# Changes to a nanobody directed at a death-on-curing family toxin

The target was a type II toxin-antitoxin system death-on-curing family toxin from Pseudomonadota, or possibly one domain of it.

Target sequence: MARLRNLAAHAKPDIADLAAAYAFGLARHHGFNDGNKRTAWVIARLFLSNNSYRLNANPIDAVKTMEALASGAIEEKELGQWFRNRLLKV

Starting nanobody sequence: QVQLQESGGGLVQPGGSLRLSCAASGFTISNAILSWVRQAPGEGREWVSVISSKRDETYYVDSVKGRFTIARDNVKNTLYLLMDSLKSDDTAVYYCAKLGIIPGGRPGPYWGQGTQVTVSS

The predicted pose of the binder on its target:
């Protein structure tokens, strides 16, 4: 039961998972222009800010991460962890 | 339910101006991340502008910076896109979109039906 409860809890994404879903899903959504990584980053950052978080990330790391997302080198789950490790509650 | 209705599109000459409106119902725009997206003939959709609920932070795609302004009127519950110095490349259907957390449903965006903007000499 505890494991099923934990899996059910992990089926309810936290704020980092939601930000990653927006960045990943919007950047890769069917019908959107390819390579829209800047917009995906901005939307994710605005989503976090709207939920009282900001990212503790330097610009070089952010660019490298968005390039990795755009090329397929990282996937949504890894992006979620990247956000989670860098969130600051404000 | 969330509903978005765009208006204000039309035919305009290069260098002209238009104001697009997006009337929202089913939610309060002051608490939402809102955006304009456009789709030119034969192309995919492109994010044009985004406005956050906090501090009215805005984003514009590079091709429209300095020419377009996103704004909201919380009294009328309406989002605007003020478009100046229009170019033929701005010809597209413009959609209003709501981003955000969805109670009991899938993540957005929620879309309007679009309004046609045509810039032609």
């Amino acid at each position: 039961m505890a494991r099923l409860r934990n899996l059910a809890a992990h089926a309810k994404p936290d704020i980092a998972d939601l930000a990653a879903a927006y960045a990943f899903g919007l950047a890769r959504h069917h019908g959107f222009n390819d390579g829209n990584k800047r917009t995906a980053w901005v939307i994710a950052r605005l989503f976090l800010s709207n939920n009282s978080y900001r990212l503790n990330a330097n610009p070089i790391d952010a660019v490298k991460t968005m390039e990795a997302l755009a090329s397929g080198a990282i996937e949504e789950k890894e992006l979620g962890q990247w956000f989670r490790n860098r969130l600051l509650k404000v | 339910q969330v509903q978005l209705q765009e208006s204000g599109g039309g035919l305009v000459q290069p260098g002209g101006s238009l104001r697009l409106s997006c009337a929202a119902s089913g939610f309060t725009i002051s608490n939402a991340i809102l955006s304009w997206v456009r789709q030119a003939p034969g192309e995919g959709r492109e994010w044009v502008s985004v406005i956050s609920s906090k501090r009215d932070e805005t984003y514009y795609v590079d091709s429209v910076k300095g020419r377009f302004t996103i704004a909201r009127d919380n009294v009328k519950n309406t989002l605007y896109l003020l478009m100046d110095s229009l170019k033929s490349d701005d010809t597209a259907v413009y959609y209003c979109a709501k981003l955000g957390i969805i109670p009991g449903g899938r993540p957005g965006p929620y879309w309007g039906q679009g309004t046609q903007v045509t810039v032609s000499s």

Nothing was measured in a laboratory: all structures were predicted, and each outcome was judged by computation.

## Candidate 1

The variant carrying Ser52→Leu and Lys54→Arg in CDR2 was predicted to bind more loosely than the baseline, here the starting nanobody. Binder Ser52 had grazed target Leu46, and binder Lys54 had hydrogen-bonded to the target's own Ser52. The variant could not be placed reliably, so its contacts offered no explanation, and it was dropped.

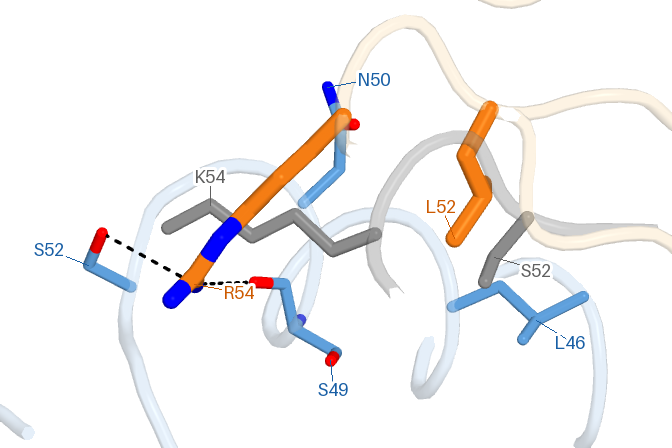
Ser52→Leu and Lys54→Arg, with old side chains in gray, new ones in orange, and target Leu46, Ser49, Asn50 and Ser52 in blue. Dashes in these pictures mark polar contacts in a single prediction; the text counts only contacts that most of the models share.

## Candidate 2

Binding under Ile33→Tyr in CDR1 and Val50→Met, Lys54→Ser and Glu57→Ile in CDR2 was predicted to be severely impaired. Ile33 had packed against target Phe47 and Asn50, and Val50 against target Ile43 and Leu46. Lys54 had bonded to target Ser52, and Glu57 had formed a salt bridge with target Arg45. No dependable pose emerged. Crowding and lost polar pairings were both plausible causes, and none of the changes was kept.

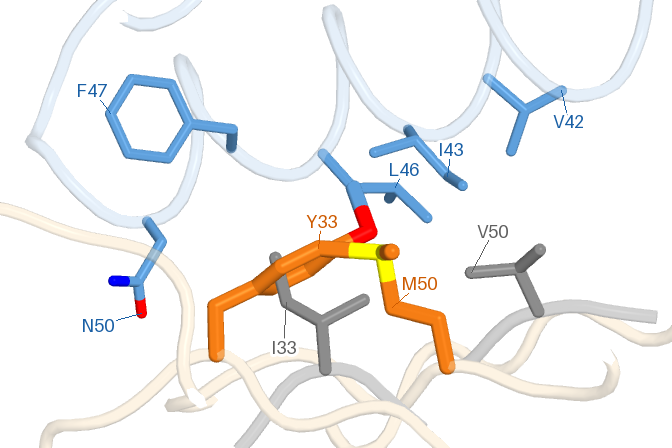
Ile33→Tyr and Val50→Met beside target Val42, Ile43, Leu46, Phe47 and Asn50.

## Candidate 3

For the variant with Ser52→Leu alone, the interface was computed to bind worse. The serine had lightly touched target Leu46, whereas the leucine variant had no trustworthy pose to interpret. Leucine was thus unfavorable in the starting background even without Lys54→Arg, and the baseline stood.

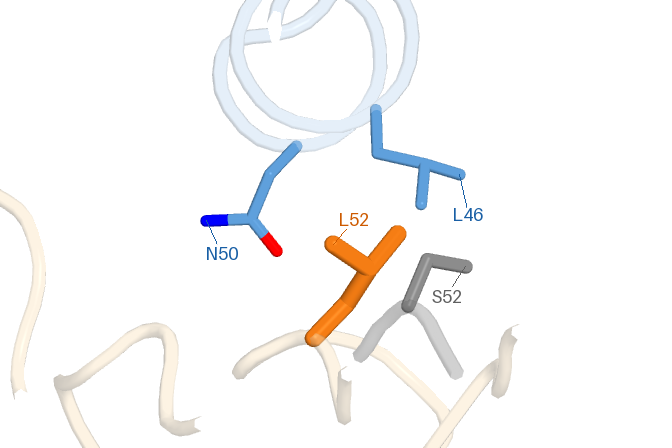
Ser52→Leu beside target Leu46 and Asn50.

## Candidate 4

With Ser52→Leu, Ser53→Thr, Lys54→Arg and Thr58→Ile installed in CDR2, the nanobody was predicted to be a superior binder, and it became the baseline. Leu52 packed against target Leu46 and Asn50. Positions 53 and 54 lost their hydrogen bonds to target Asn50 and Ser52, respectively. Elsewhere, binder Arg55 gained a hydrogen bond to target Ser49, and binder Pro107 met target Tyr22.

Only Thr53 and Ile58 distinguished this design from candidate 1, yet neither made steady contact. One or both may have acted indirectly, shaping the loop to accommodate the leucine.

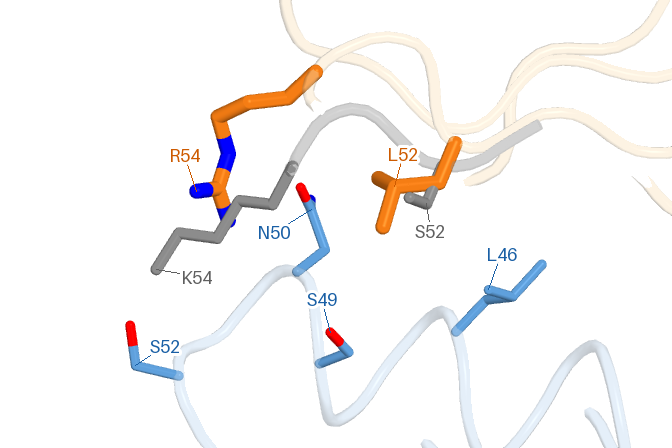
Ser52→Leu and Lys54→Arg near target Leu46, Ser49, Asn50 and Ser52.

## Candidate 5

Incorporating Gly108→Asn and Pro109→Phe in CDR3 was predicted to boost affinity, and both were carried forward. Gly108 had made a backbone hydrogen bond to target Tyr22, which Asn108 only brushed in this model. Pro109 had lacked a steady partner, while Phe109 packed against target Leu26. Covering that leucine with an aromatic ring plausibly helped, although this candidate did not separate the two changes.

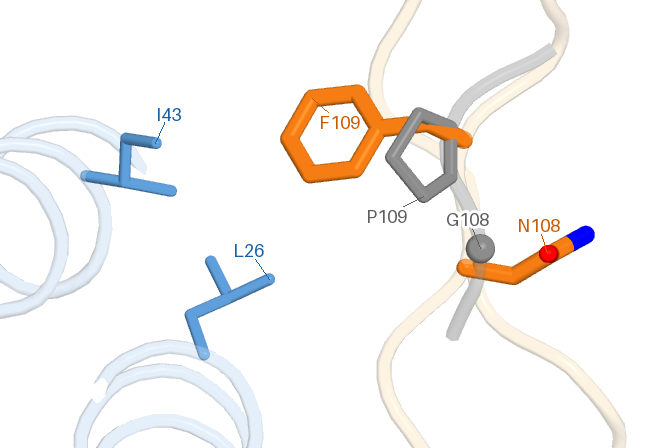
Gly108→Asn and Pro109→Phe near target Leu26 and Ile43, with the old binder superimposed on the new pose.

## Candidate 6

The CDR2 variant Asp56→Gly was predicted to bind on par with the baseline and was not adopted. Neither residue made steady contact with the target, which suggested that the carboxylate contributed little. Binder Tyr59 gained packing against target Arg38 without evident benefit.

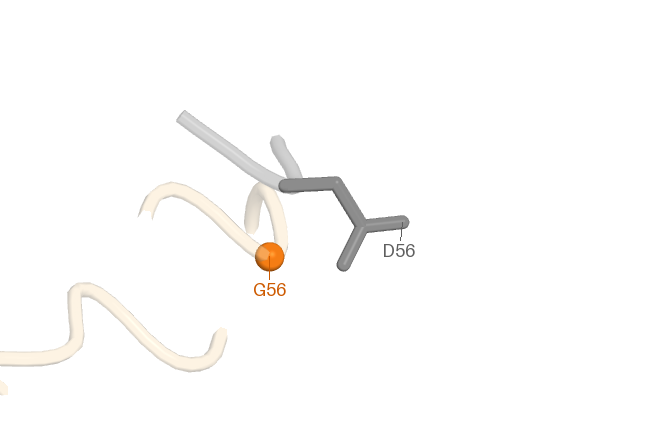
Asp56→Gly, with no target residue near enough to be drawn.

## Candidate 7

Binding under Arg55→Asn in CDR2 and Leu99→Trp in CDR3 was computed to be greatly impaired, and both were discarded. Asn55 lost the arginine's hydrogen bonds to target Ser49. Binder Leu52 also left that serine, and binder Arg54 lost a hydrogen bond to target Asn50. Trp99 met target Tyr22 and Ile43, as leucine had. Its bulky ring may have fitted that space poorly, but neither change could be singled out.

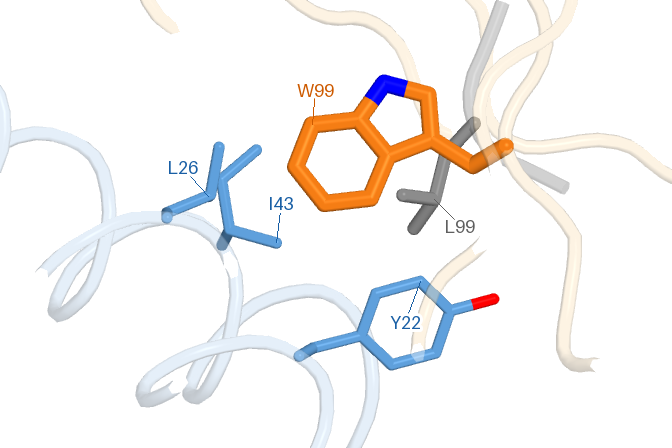
Leu99→Trp beside target Tyr22, Leu26 and Ile43.

## Candidate 8

For the Phe109→Asp variant, the modelled interface bound worse. The phenylalanine had rested on target Leu26, whereas aspartate found no steady partner, and new packing of binder Val37 on target Phe32 did not compensate. This single change supported the inference that a large nonpolar group suited this CDR3 site better than a short, charged one. Phe109 was retained.

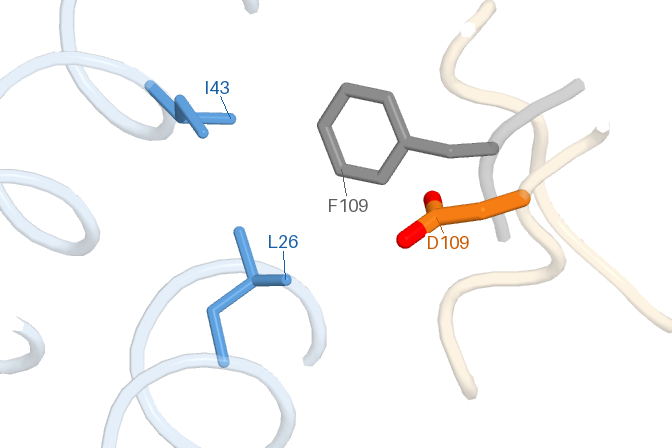
Phe109→Asp near target Leu26 and Ile43.

## Candidate 9

With Pro107→Trp installed in CDR3, the nanobody was predicted to be an inferior binder. Proline had lain against target Ala21, Tyr22 and Gly25. Tryptophan hydrogen-bonded to the backbone of target Ala21 and spread across target Tyr22, Gly25, Leu26 and His29, while binder Val37 reached target Phe32. These broader contacts did not explain the loss. Proline, which was kept, may have mattered because its ring restrained the loop.

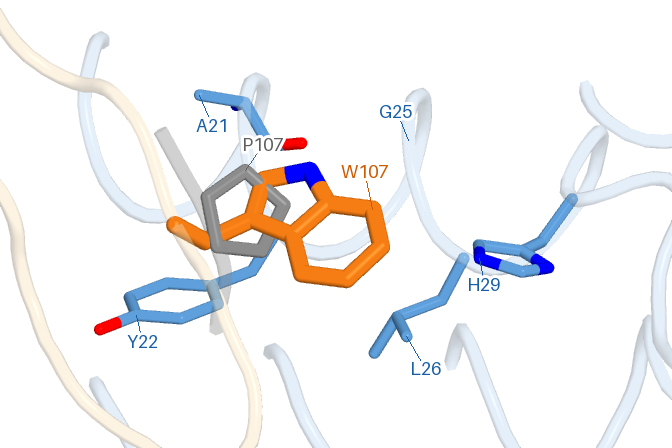
Pro107→Trp beside target Ala21, Tyr22, Gly25, Leu26 and His29.

## Candidate 10

Incorporating Gly105→Ala and Phe109→Asp in CDR3 was predicted to reduce affinity, so the baseline remained. Gly105 had skimmed target Leu18 and Ala21, and Phe109 had covered target Leu26, but neither replacement held a steady contact. Because Phe109→Asp had been unfavorable alone, it could account for the result, leaving the alanine's effect unresolved.

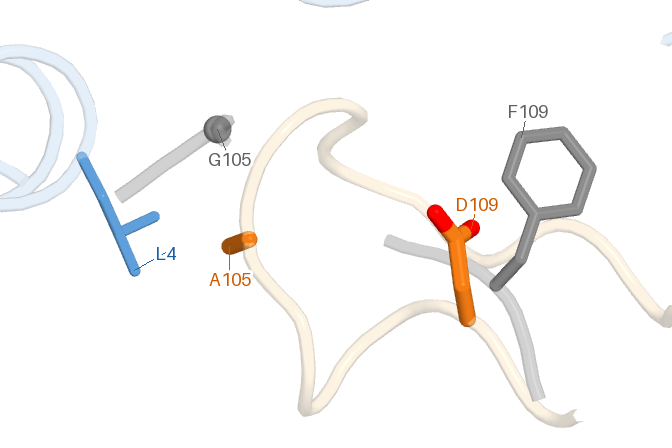
Gly105→Ala and Phe109→Asp with target Leu4, the old binder overlaid on the new pose.

## Candidate 11

The variant combining Ile33→Leu, Arg54→Gln, Ile101→Leu and Pro107→Val across the three CDRs was predicted to bind more loosely than the baseline. Position 33 shifted from target Leu46 and Phe47 to Tyr22 and Ile43, and Gln54 lost the arginine's hydrogen bonds to target Asn50. Position 101 exchanged target Phe47 for Leu18, and position 107 exchanged target Ala21 for Leu26.

Packing also moved elsewhere, with binder Val50 leaving target Leu46 and binder Leu99 trading target Tyr22 for Leu26. Together, the changes appeared to disturb the nonpolar fit, and none was kept.

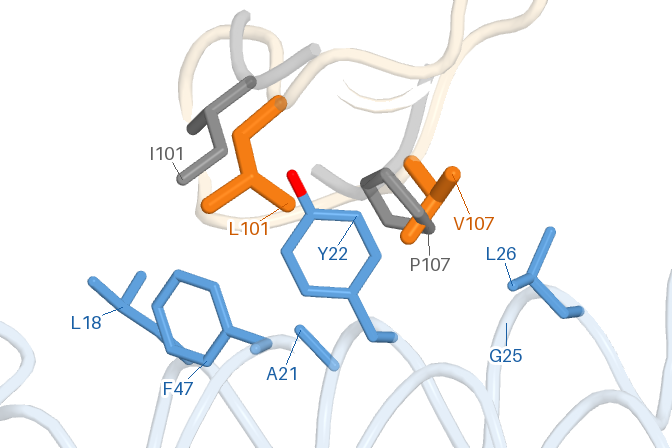
Ile101→Leu and Pro107→Val among target Leu18, Ala21, Tyr22, Gly25, Leu26 and Phe47.

## Candidate 12

Binding under Ile101→Leu and Gly105→Met in CDR3 was predicted to be preserved. Leu101 stayed on target Phe47 while trading target Tyr22 for Leu18. Met105 lost the glycine's faint contacts with target Leu18 and Ala21. A similarly sized aliphatic residue therefore seemed acceptable at position 101, but the pair was not adopted.

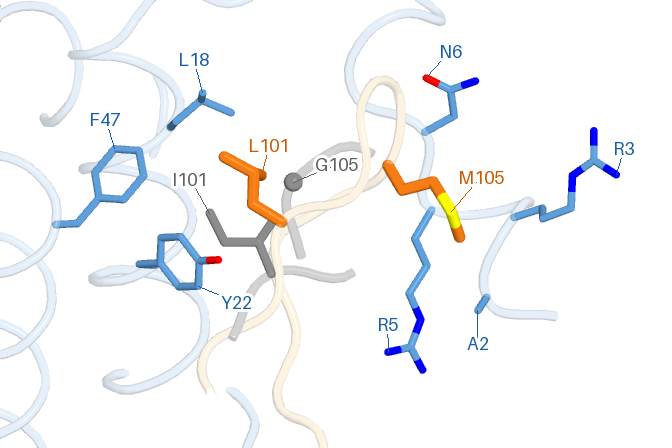
Ile101→Leu and Gly105→Met with target residues including Leu18, Tyr22 and Phe47.

## Candidate 13

For the CDR2 variant Arg55→His, the interface was computed to bind better, and this became the baseline. Arginine had hydrogen-bonded to the side chain and backbone of target Ser49, which histidine merely grazed. Binder Arg54 also lost a hydrogen bond to target Asn50, while binder Tyr59 gained packing on target Arg38. The contacts did not clearly explain the gain, but they suggested that these hydrogen bonds were dispensable.

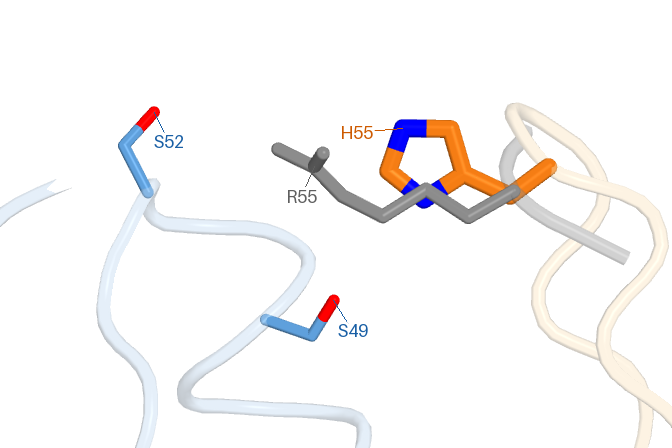
Arg55→His near target Ser49 and Ser52.

## Candidate 14

With Ser35→Met in CDR1 and Ile101→Asp in CDR3 installed, the nanobody was predicted to be a far inferior binder and was set aside. Met35 packed against target Ile43, which serine had only brushed, but Asp101 lost the contact with target Phe47. In the binder framework, Trp47 left target Leu26 and Phe32, and Arg45 lost its backbone hydrogen bond to target Asn36. Binder Tyr59 gained contacts with target Arg45 and Leu46. A charge beside a nonpolar surface, the methionine's bulk, or both may have shifted the binder.

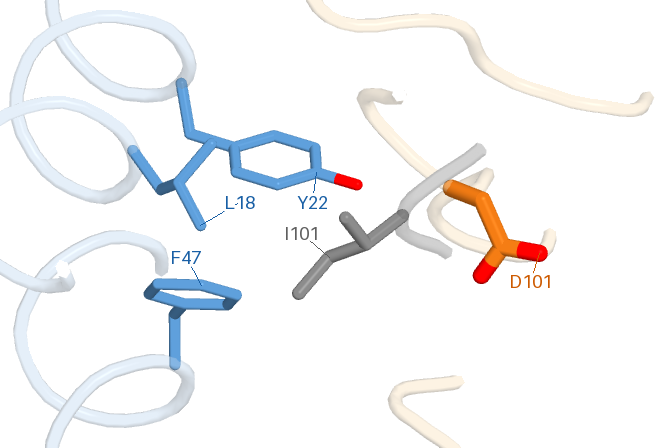
Ile101→Asp near target Leu18, Tyr22 and Phe47.

## Candidate 15

Incorporating Arg54→Tyr in CDR2 lowered the predicted affinity, so arginine stayed. It had lightly touched target Asn50 and Ser52, and tyrosine brushed only the asparagine. Binder Arg45 also lost its backbone hydrogen bond to target Asn36. The ring found no new packing, but these small differences gave no clear reason for the decline.

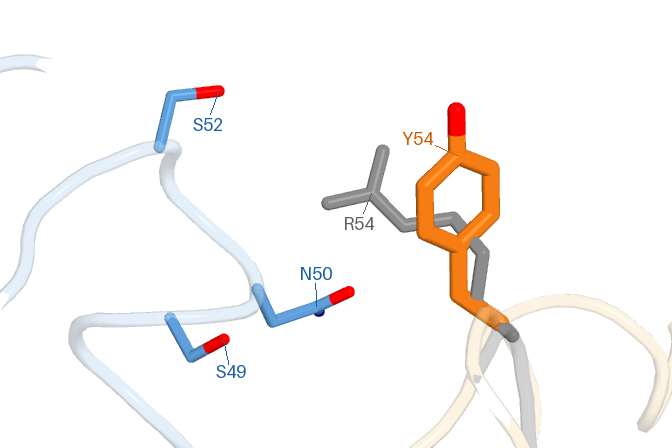
Arg54→Tyr near target Ser49, Asn50 and Ser52.

## Candidate 16

The CDR2 variant Leu52→Asn was predicted to bind about as tightly as the baseline and was not carried forward. Asn52 kept the packing on target Leu46 and Asn50, lost that on target Ser49, and added a hydrogen bond to target Asn50. Binder Asn31, Ile33 and Arg54 also gained contacts with that asparagine, while binder Arg45 lost its bond to target Asn36. The gains and losses may have balanced.

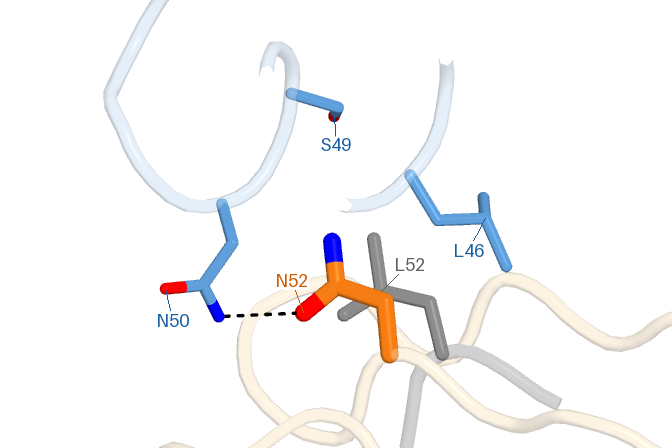
Leu52→Asn beside target Leu46, Ser49 and Asn50.

## Final design

Candidate 13 was the best design overall, carrying Ser52→Leu, Ser53→Thr, Lys54→Arg, Arg55→His, Thr58→Ile, Gly108→Asn and Pro109→Phe. It was predicted to bind far better than the starting nanobody, with moderate confidence in the modelled interface.

Final sequence: QVQLQESGGGLVQPGGSLRLSCAASGFTISNAILSWVRQAPGEGREWVSVILTRHDEIYYVDSVKGRFTIARDNVKNTLYLLMDSLKSDDTAVYYCAKLGIIPGGRPNFYWGQGTQVTVSS

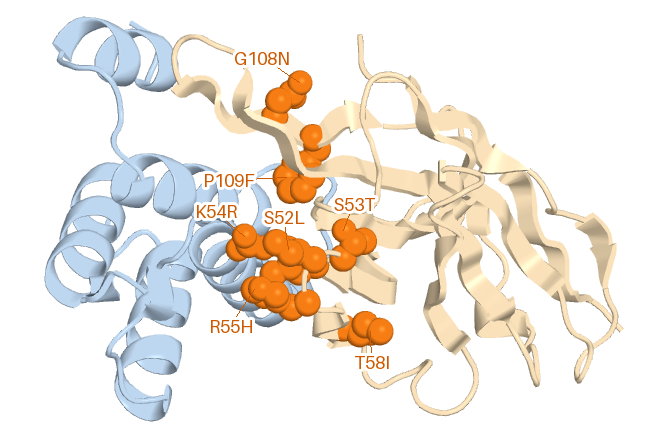
The final complex, with the target in pale blue, the binder in pale orange and side chains that differ from the start as orange spheres.

## What the predictions favored

The predictions favored close nonpolar coverage of target Tyr22, Leu26, Ile43, Leu46 and Phe47, all on helices. The binder supplied this through aliphatic Ile33, Val50, Leu99 and Ile101, compact Pro107 and aromatic Phe109. Single changes supported the last two, whereas the others were varied only in combinations.

Several unchanged binder residues completed the modelled interface. Trp47 covered target Leu26, Phe32 and Thr39, and Tyr59 lay against target Arg38 and Val42. Binder Arg45 paired its backbone with target Gly31 and Asn33, while acidic Glu57 and Asp62 formed salt bridges with target Arg45 and Arg38, respectively. In CDR2, position 52 accepted leucine or asparagine once its neighbors had changed, arginine was preferred to tyrosine at 54, and histidine to arginine at 55.

The predictions argued against aspartate at binder position 109 and tryptophan at 107. Less directly, they disfavored aspartate at 101, loss of the acid at 57, and extra bulk at 33, 35, 50 or 99. Overall, they appeared to reward a well-fitted nonpolar surface more than added contacts or hydrogen bonds.